# A minibinder for acetate kinase, mutation by mutation

An arginine stands out on this face of acetate kinase, a charged side chain beside an exposed loop and helices rich in leucine, valine and tyrosine. Facing it is a 72-residue minibinder. All structures and binding outcomes here are predictions, with no experimental affinity measurements behind them.

Target: MPTLEPSRAEARVIVAHLGNGASLCALQNGRSIATTMGFSPLDGLVMGTRCGSIVPGVVLYLMNHYGMDAPALEQLLYHESGLLGVSGISGDMRTLLASDNPQAQEAIELFVYRIGCEIGSLAAALGGLDALIFTGGIGEHSALIRAKICHQAAWLGLELDESANQATAICISTAGSKIATWVVPSNENLMIARHTLRQLTVANVRM

Starting binder: MEKVDVRIRLEKDEDGRLVVKVDVRDDDGNSATLESKVRNYRQIQALAALRNIIRKNGDLEEVADLLEFLFR

Co-folded model of the target and the binder:
Amino acid sequence: MPTLEPSRAEARVIVAHLGNGASLCALQNGRSIATTMGFSPLDGLVMGTRCGSIVPGVVLYLMNHYGMDAPALEQLLYHESGLLGVSGISGDMRTLLASDNPQAQEAIELFVYRIGCEIGSLAAALGGLDALIFTGGIGEHSALIRAKICHQAAWLGLELDESANQATAICISTAGSKIATWVVPSNENLMIARHTLRQLTVANVRM
Amino acid sequence: MEKVDVRIRLEKDEDGRLVVKVDVRDDDGNSATLESKVRNYRQIQALAALRNIIRKNGDLEEVADLLEFLFR
Repeated sequence: MPTLEPSRAEARVIVAHLGNGASLCALQNGRSIATTMGFSPLDGLVMGTRCGSIVPGVVLYLMNHYGMDAPALEQLLYHESGLLGVSGISGDMRTLLASDNPQAQEAIELFVYRIGCEIGSLAAALGGLDALIFTGGIGEHSALIRAKICHQAAWLGLELDESANQATAICISTAGSKIATWVVPSNENLMIARHTLRQLTVANVRM
Repeated sequence: MEKVDVRIRLEKDEDGRLVVKVDVRDDDGNSATLESKVRNYRQIQALAALRNIIRKNGDLEEVADLLEFLFR
């Protein structure tokens, strides 16, 4: 079992819950510091049917040039956007992953791109990154999606163990990786993230 | 009913910068193409939201205007 080099009590962790959409949470010393989940369903990352964060001028453009009222905008932004809007096929990532349609690949690339950007943003909020945890149905079961995201995080020092990732090992980073990378079942993600932080903190004695 | 086919691709240019390519084609063989550097990820999320409006519009000049607004 690869033992994470324990860090100080302030280990910096991102938990990426990947289901039909994405929700990322930055933790330091077991406490949530920042998250992509806001109170508004129209903010944050791309979701199955919801737009996520967009340029506010788009709303005004649609009102002024297409005459859209609030109900029409709500229908568009809540129900016809996101992965469904890009793919034209589905808001369900499992359906997109199974599809040979090029538009499904376009939606997958958007999904991966946005998660990679948000990892960078949360790492900045944390002042760096010590661990990345994948959970949720897609996070747990898609080696492909995990690999794409890890490759985008390589600049942070994440080094993916491709064989471990394909086998869905608990730890999918190499021994040389600066970012310990884990795969955790979704129904225990918070408890396991806190346990992981404690293991990093207690065992991180580099004298 | 959909009046146009929309393809959205994210690629990197020679300098490693993110570029979006949008191809819109109607049933008569007319097309509009946008290629633009991405300055803000919100542009990409907005494009995803607008795809259904673009698909139903059928007026490629209006679609071009919308795309130019988004990526201006």

The binder's first helix runs past the target's Arg114 and its loop around Ser53, while the first strand and second helix cover the flanks. All mutations are in the binder. Each mutant is compared with the reference, the best design so far.

## Ala46Arg/Asn52Gln/Leu66Ile

Q: How does Ala46Arg/Asn52Gln/Leu66Ile, spanning both helices, fare?

A: It is disfavored by the calculation. In the reference, Ala46 rests on the target's Ile54, Asn52 hydrogen-bonds to its Glu80 backbone, and Leu66 meets its Tyr61. The mutant has no reliable placement. Arginine may crowd the space alanine occupies, but no single mutation can be blamed.

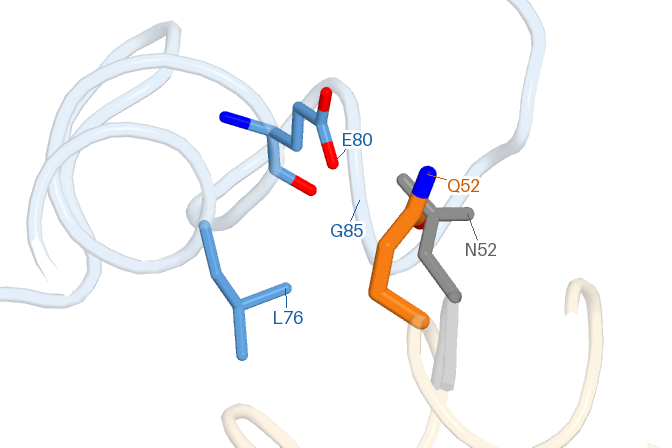
Asn52Gln near the target's Leu76, Glu80 and Gly85, with the old side chain gray, the new one orange and target residues blue. Dashes in these pictures mark polar contacts in a single prediction; the discussion ignores those that don't recur across predictions.

## Arg51Gln

Q: What does Arg51Gln do in the first helix?

A: It is predicted to be harmless, with no gain, so the reference stays. Glutamine still touches the target's Val86 but gives up arginine's hydrogen bond to that backbone and its contacts with Gly85 and Gln103. New hydrogen bonds, including one from binder Arg55 to the target's Gly85 backbone, may compensate.

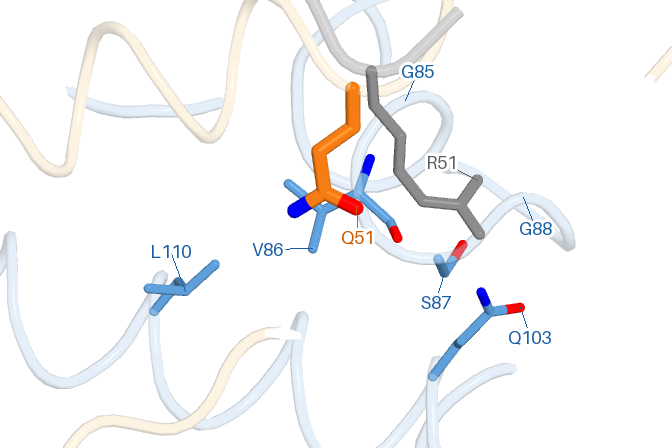
Arg51Gln near the target's Gly85, Val86 and Gln103.

## Ala48Tyr

Q: What follows from Ala48Tyr, also in the first helix?

A: The mutation is predicted to impair binding. Alanine's methyl group sits against the target's Val86, whereas with tyrosine the model finds no convincing complex. The helix probably lies too close to the target here to admit a ring.

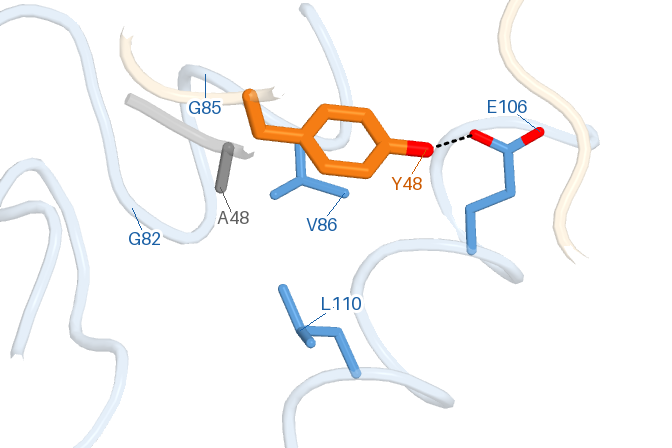
Ala48Tyr near the target's Gly85, Val86 and Leu110.

## Leu18Met/Ala48Leu/Phe69Asp

Q: How does Leu18Met/Ala48Leu/Phe69Asp, altering the second strand and both helices, compare?

A: The predicted effect is negative, and the binder's position becomes uncertain. The original residues touch the target's Tyr113, its Val86 and its Gly57/Val58/Tyr61 patch, respectively. Extra bulk at 48 and a charge on that largely nonpolar patch are both plausible causes.

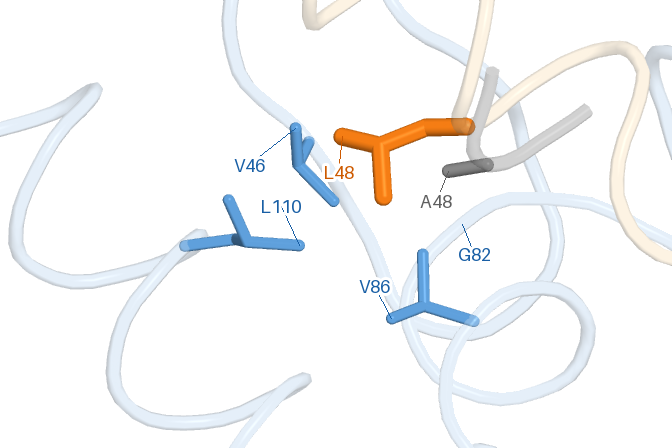
Ala48Leu near the target's Val46, Val86 and Leu110.

## Arg42Leu

Q: What happens with Arg42Leu, at the start of the first helix?

A: The predicted effect is neutral, and the mutation is not kept. Arginine lies along the target's Ser53, Ile54 and Val55, and leucine retains all but Ile54. Binder Ala46 also loses Ile54, while binder Tyr41 gains the target's Tyr113 and Cys117, perhaps an even trade.

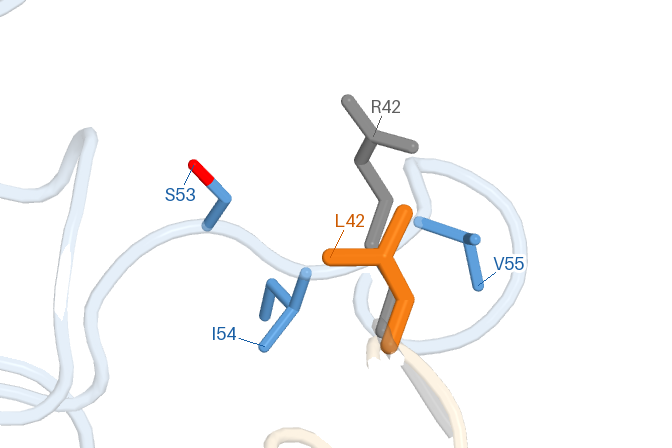
Arg42Leu beside the target's Ser53, Ile54 and Val55.

## Ile53Met

Q: What is the effect of Ile53Met, late in the first helix?

A: Predicted binding barely moves, so isoleucine stays. It nestles among the target's Leu62, Tyr66, Met68 and Leu76, and methionine reaches all but Met68. This hydrophobic cluster seems to accept either a branched or a flexible nonpolar side chain.

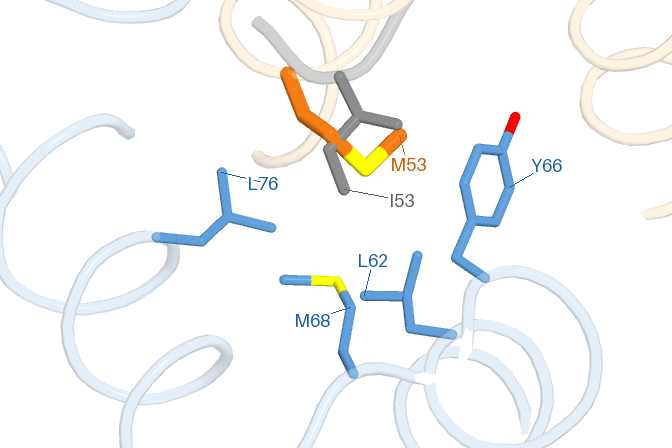
Ile53Met among the target's Leu62, Tyr66, Met68 and Leu76.

## Ala46Ser

Q: How does Ala46Ser, in the first helix, turn out?

A: It is predicted to boost binding greatly and becomes the reference. Serine keeps alanine's contact with the target's Ile54 and adds a hydrogen bond to its Val55 backbone. A hydroxyl probably suits this spot because it satisfies an exposed backbone group with little added bulk. Nearby, binder Leu70 now touches Val55, although the binder's first strand loses two backbone hydrogen bonds.

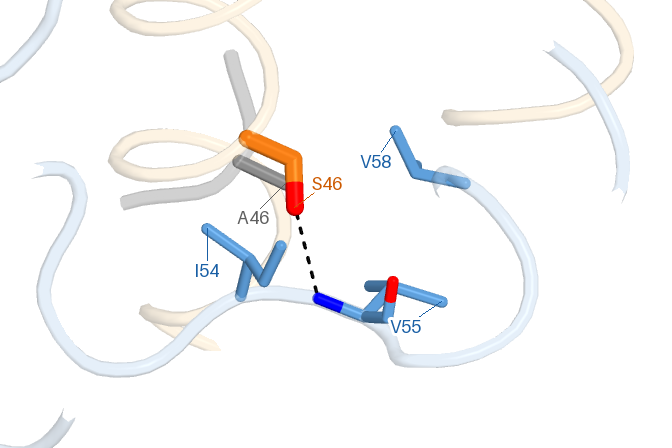
Ala46Ser beside the target's Ile54, Val55 and Val58.

## Ile44Leu/Glu62Asp/Leu70Gln

Q: What comes of Ile44Leu/Glu62Asp/Leu70Gln, across both helices?

A: The calculation strongly disfavors it and yields no dependable pose. In the reference, Ile44 meets the target's Leu110, Leu70 meets its Val55, and Glu62 only grazes its Tyr66. Reshaping one hydrophobic contact and making another polar could be costly, though their effects cannot be separated.

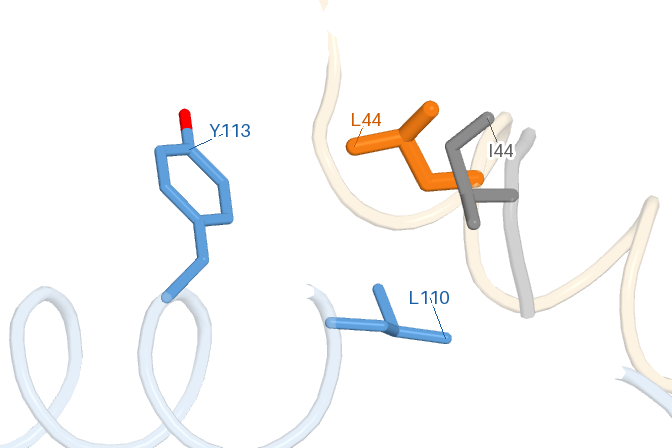
Ile44Leu near the target's Leu110 and Tyr113.

## Asn52Ser

Q: What does Asn52Ser do in the first helix?

A: It is predicted to be harmless but no better, and is not kept. Serine hydrogen-bonds to the target's Glu80 as asparagine does, and also rests against it. The shorter polar side chain apparently serves equally well.

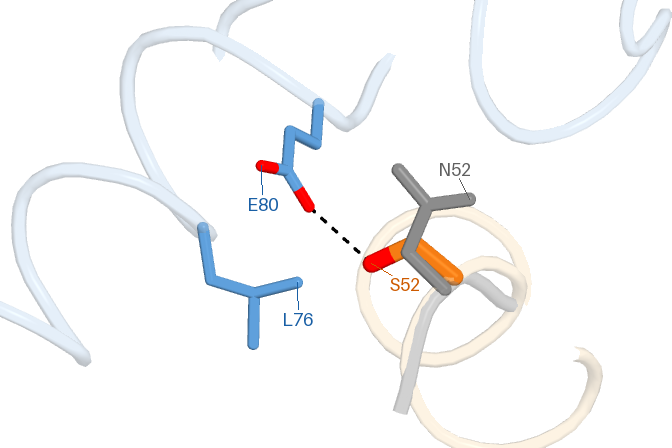
Asn52Ser near the target's Leu76 and Glu80.

## Arg42Leu with Ser46

Q: How does Arg42Leu fare in the reference carrying Ser46?

A: It is predicted to diminish binding sharply, so arginine stays. Leucine keeps the target's Ser53 and Ile54 but loses Val55, and binder Phe69 loses the target's Val58. Several hydrogen bonds appear elsewhere, so the contacts do not readily explain the drop. A mutation that is neutral in one background need not be neutral in another.

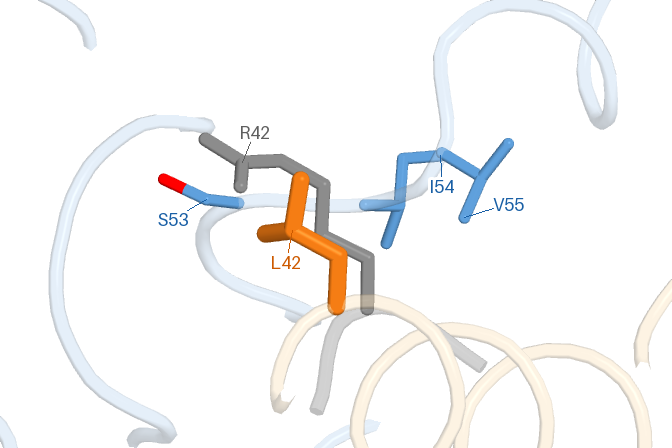
Arg42Leu beside the target's Ser53, Ile54 and Val55.

## Asn52Gly

Q: What happens when Asn52Gly removes a first-helix side chain?

A: The calculation is indifferent, and the reference stands. The hydrogen bond to the target's Glu80 disappears, while the binder's first strand gains bonds to the target's Gln103 and Glu106. The Glu80 bond therefore looks dispensable.

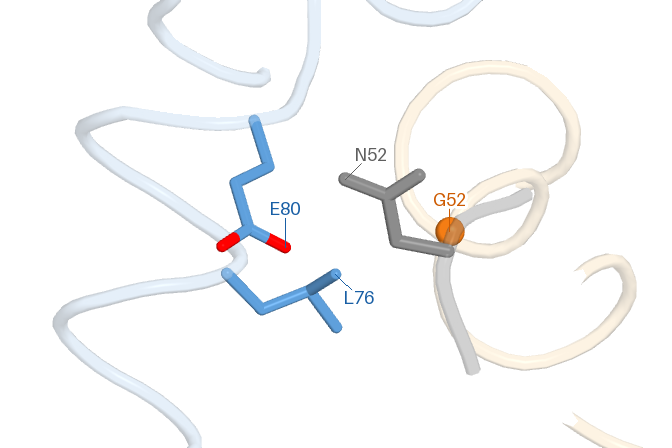
Asn52Gly near the target's Leu76 and Glu80.

## Leu10Phe/Leu66Ile/Phe69Met

Q: How does Leu10Phe/Leu66Ile/Phe69Met, in the first strand and second helix, compare?

A: It is predicted to be harmful. Position 10 leaves the target's Leu110 and only brushes its Glu106. Positions 66 and 69 keep the target's Tyr61, but the former loses Tyr66 and the latter Gly57 and Val58. All three remain nonpolar, which suggests that shape matters on these flanks.

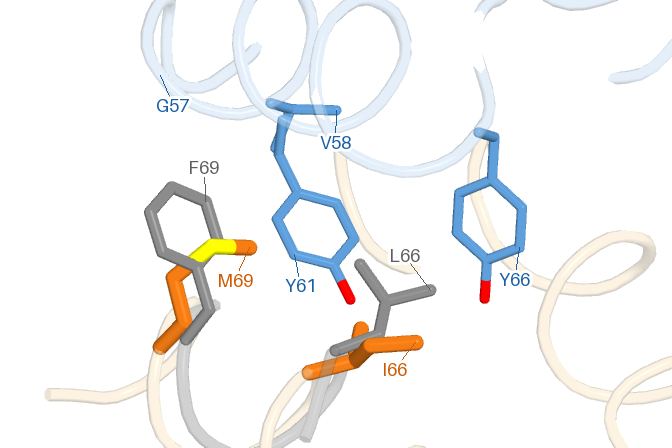
Phe69Met and Leu66Ile near the target's Gly57, Val58, Tyr61 and Tyr66.

## Tyr41Pro/Gln45Asn/Arg51His

Q: What follows from Tyr41Pro/Gln45Asn/Arg51His, in and just before the first helix?

A: The trio is predicted to improve binding and becomes the reference. Proline keeps tyrosine's contact with the target's Arg114, adds a backbone hydrogen bond to it and reaches Cys117. Asparagine preserves glutamine's hydrogen bonds to Arg114 and the target's Gly44 and Cys51 backbones, while adding packing against Ile54 and Arg114.

Histidine, like arginine, touches the target's Gly85, but also bonds to its backbone and contacts Val86. More compact residues may let the helix sit more snugly, though the credit belongs to the set.

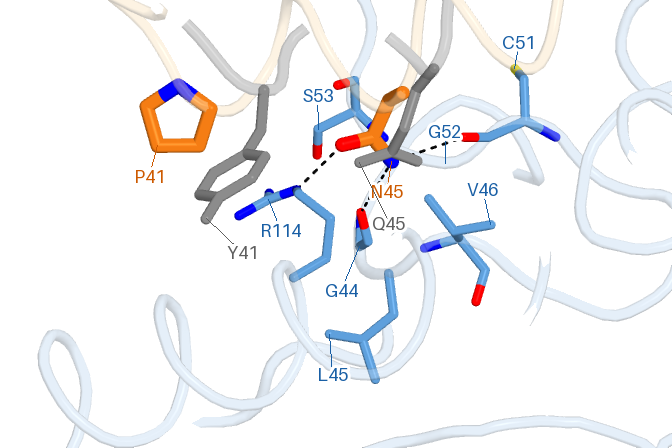
Gln45Asn and Tyr41Pro near the target's Gly44, Cys51, Ser53 and Arg114.

## Asp5Val/Asn52Met/Leu66Trp

Q: How does Asp5Val/Asn52Met/Leu66Trp, in the first strand and both helices, turn out?

A: The predicted effect is strongly negative. Position 5 still hardly reaches the target's Gln103, and tryptophan contacts its Tyr61 as leucine does. Methionine trades the bond to the target's Glu80 for glancing contacts. Since glycine loses that bond harmlessly, added bulk at 52 or 66 is a likelier cause, but the contacts do not settle it.

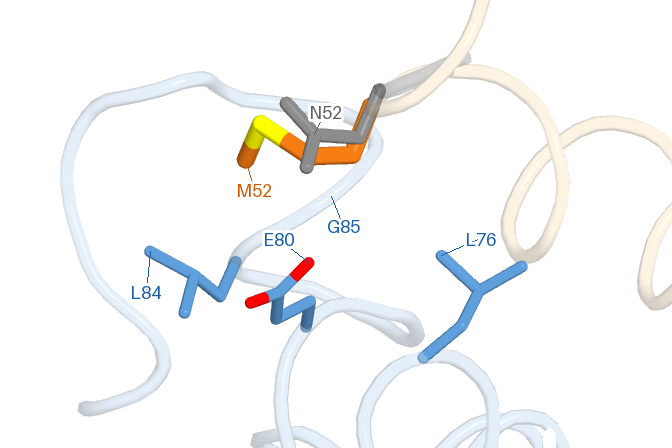
Asn52Met near the target's Leu76, Glu80, Leu84 and Gly85.

## Leu18Asp

Q: What does Leu18Asp do in the second strand?

A: It is favored by the calculation and becomes the reference. Leucine simply leans on the target's Tyr113, while aspartate keeps that contact and adds a hydrogen bond. A carboxylate is a good acceptor for a tyrosine hydroxyl, which probably explains the gain.

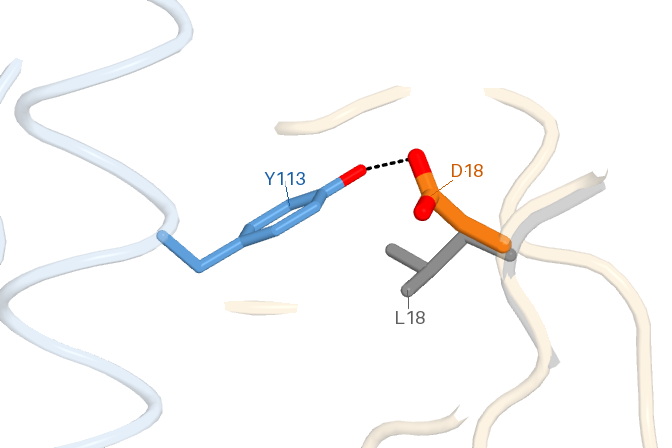
Leu18Asp beside the target's Tyr113.

## The resulting design

The best design overall carries Leu18Asp/Tyr41Pro/Gln45Asn/Ala46Ser/Arg51His. Its interface is modelled with confidence, and it is predicted to bind far better than the starting binder.

Final binder: MEKVDVRIRLEKDEDGRDVVKVDVRDDDGNSATLESKVRNPRQINSLAALHNIIRKNGDLEEVADLLEFLFR

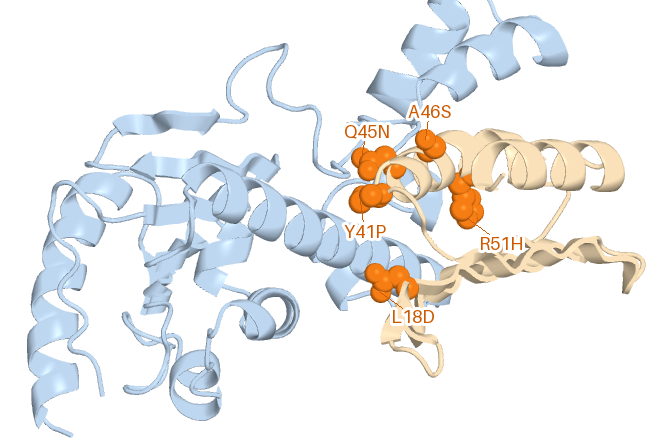
The final complex, with the target pale blue, the binder pale orange and side chains that differ from the start as orange spheres.

## What this target wants

The predictions favor compact polar side chains where the first helix meets exposed target backbone. Binder Ser46, bonded to the target's Val55, is the clearest case. Asn45 bridges the target's Cys51 and Arg114, and His51 bonds to its Gly85 and Val86, although both are supported only as a set with Pro41.

Around this center, the models favor nonpolar packing: binder Leu10 and Ile44 on the target's Leu110, Leu50 and Ile53 in its hydrophobic cluster, and Leu66, Phe69 and Leu70 along its Val55 to Tyr61 stretch. Binder Asp18 supplies an acceptor for the target's Tyr113, and Arg7 a positive charge for its Glu106. Position 52 tolerates small residues.

The calculations argue against a bulky ring at 48 and against replacing Arg42 with leucine once Ser46 is present. Less certainly, because the evidence comes from combined mutations, they discourage large residues at 46 and 52, reshaping the nonpolar contacts, and polar residues at 69 and 70.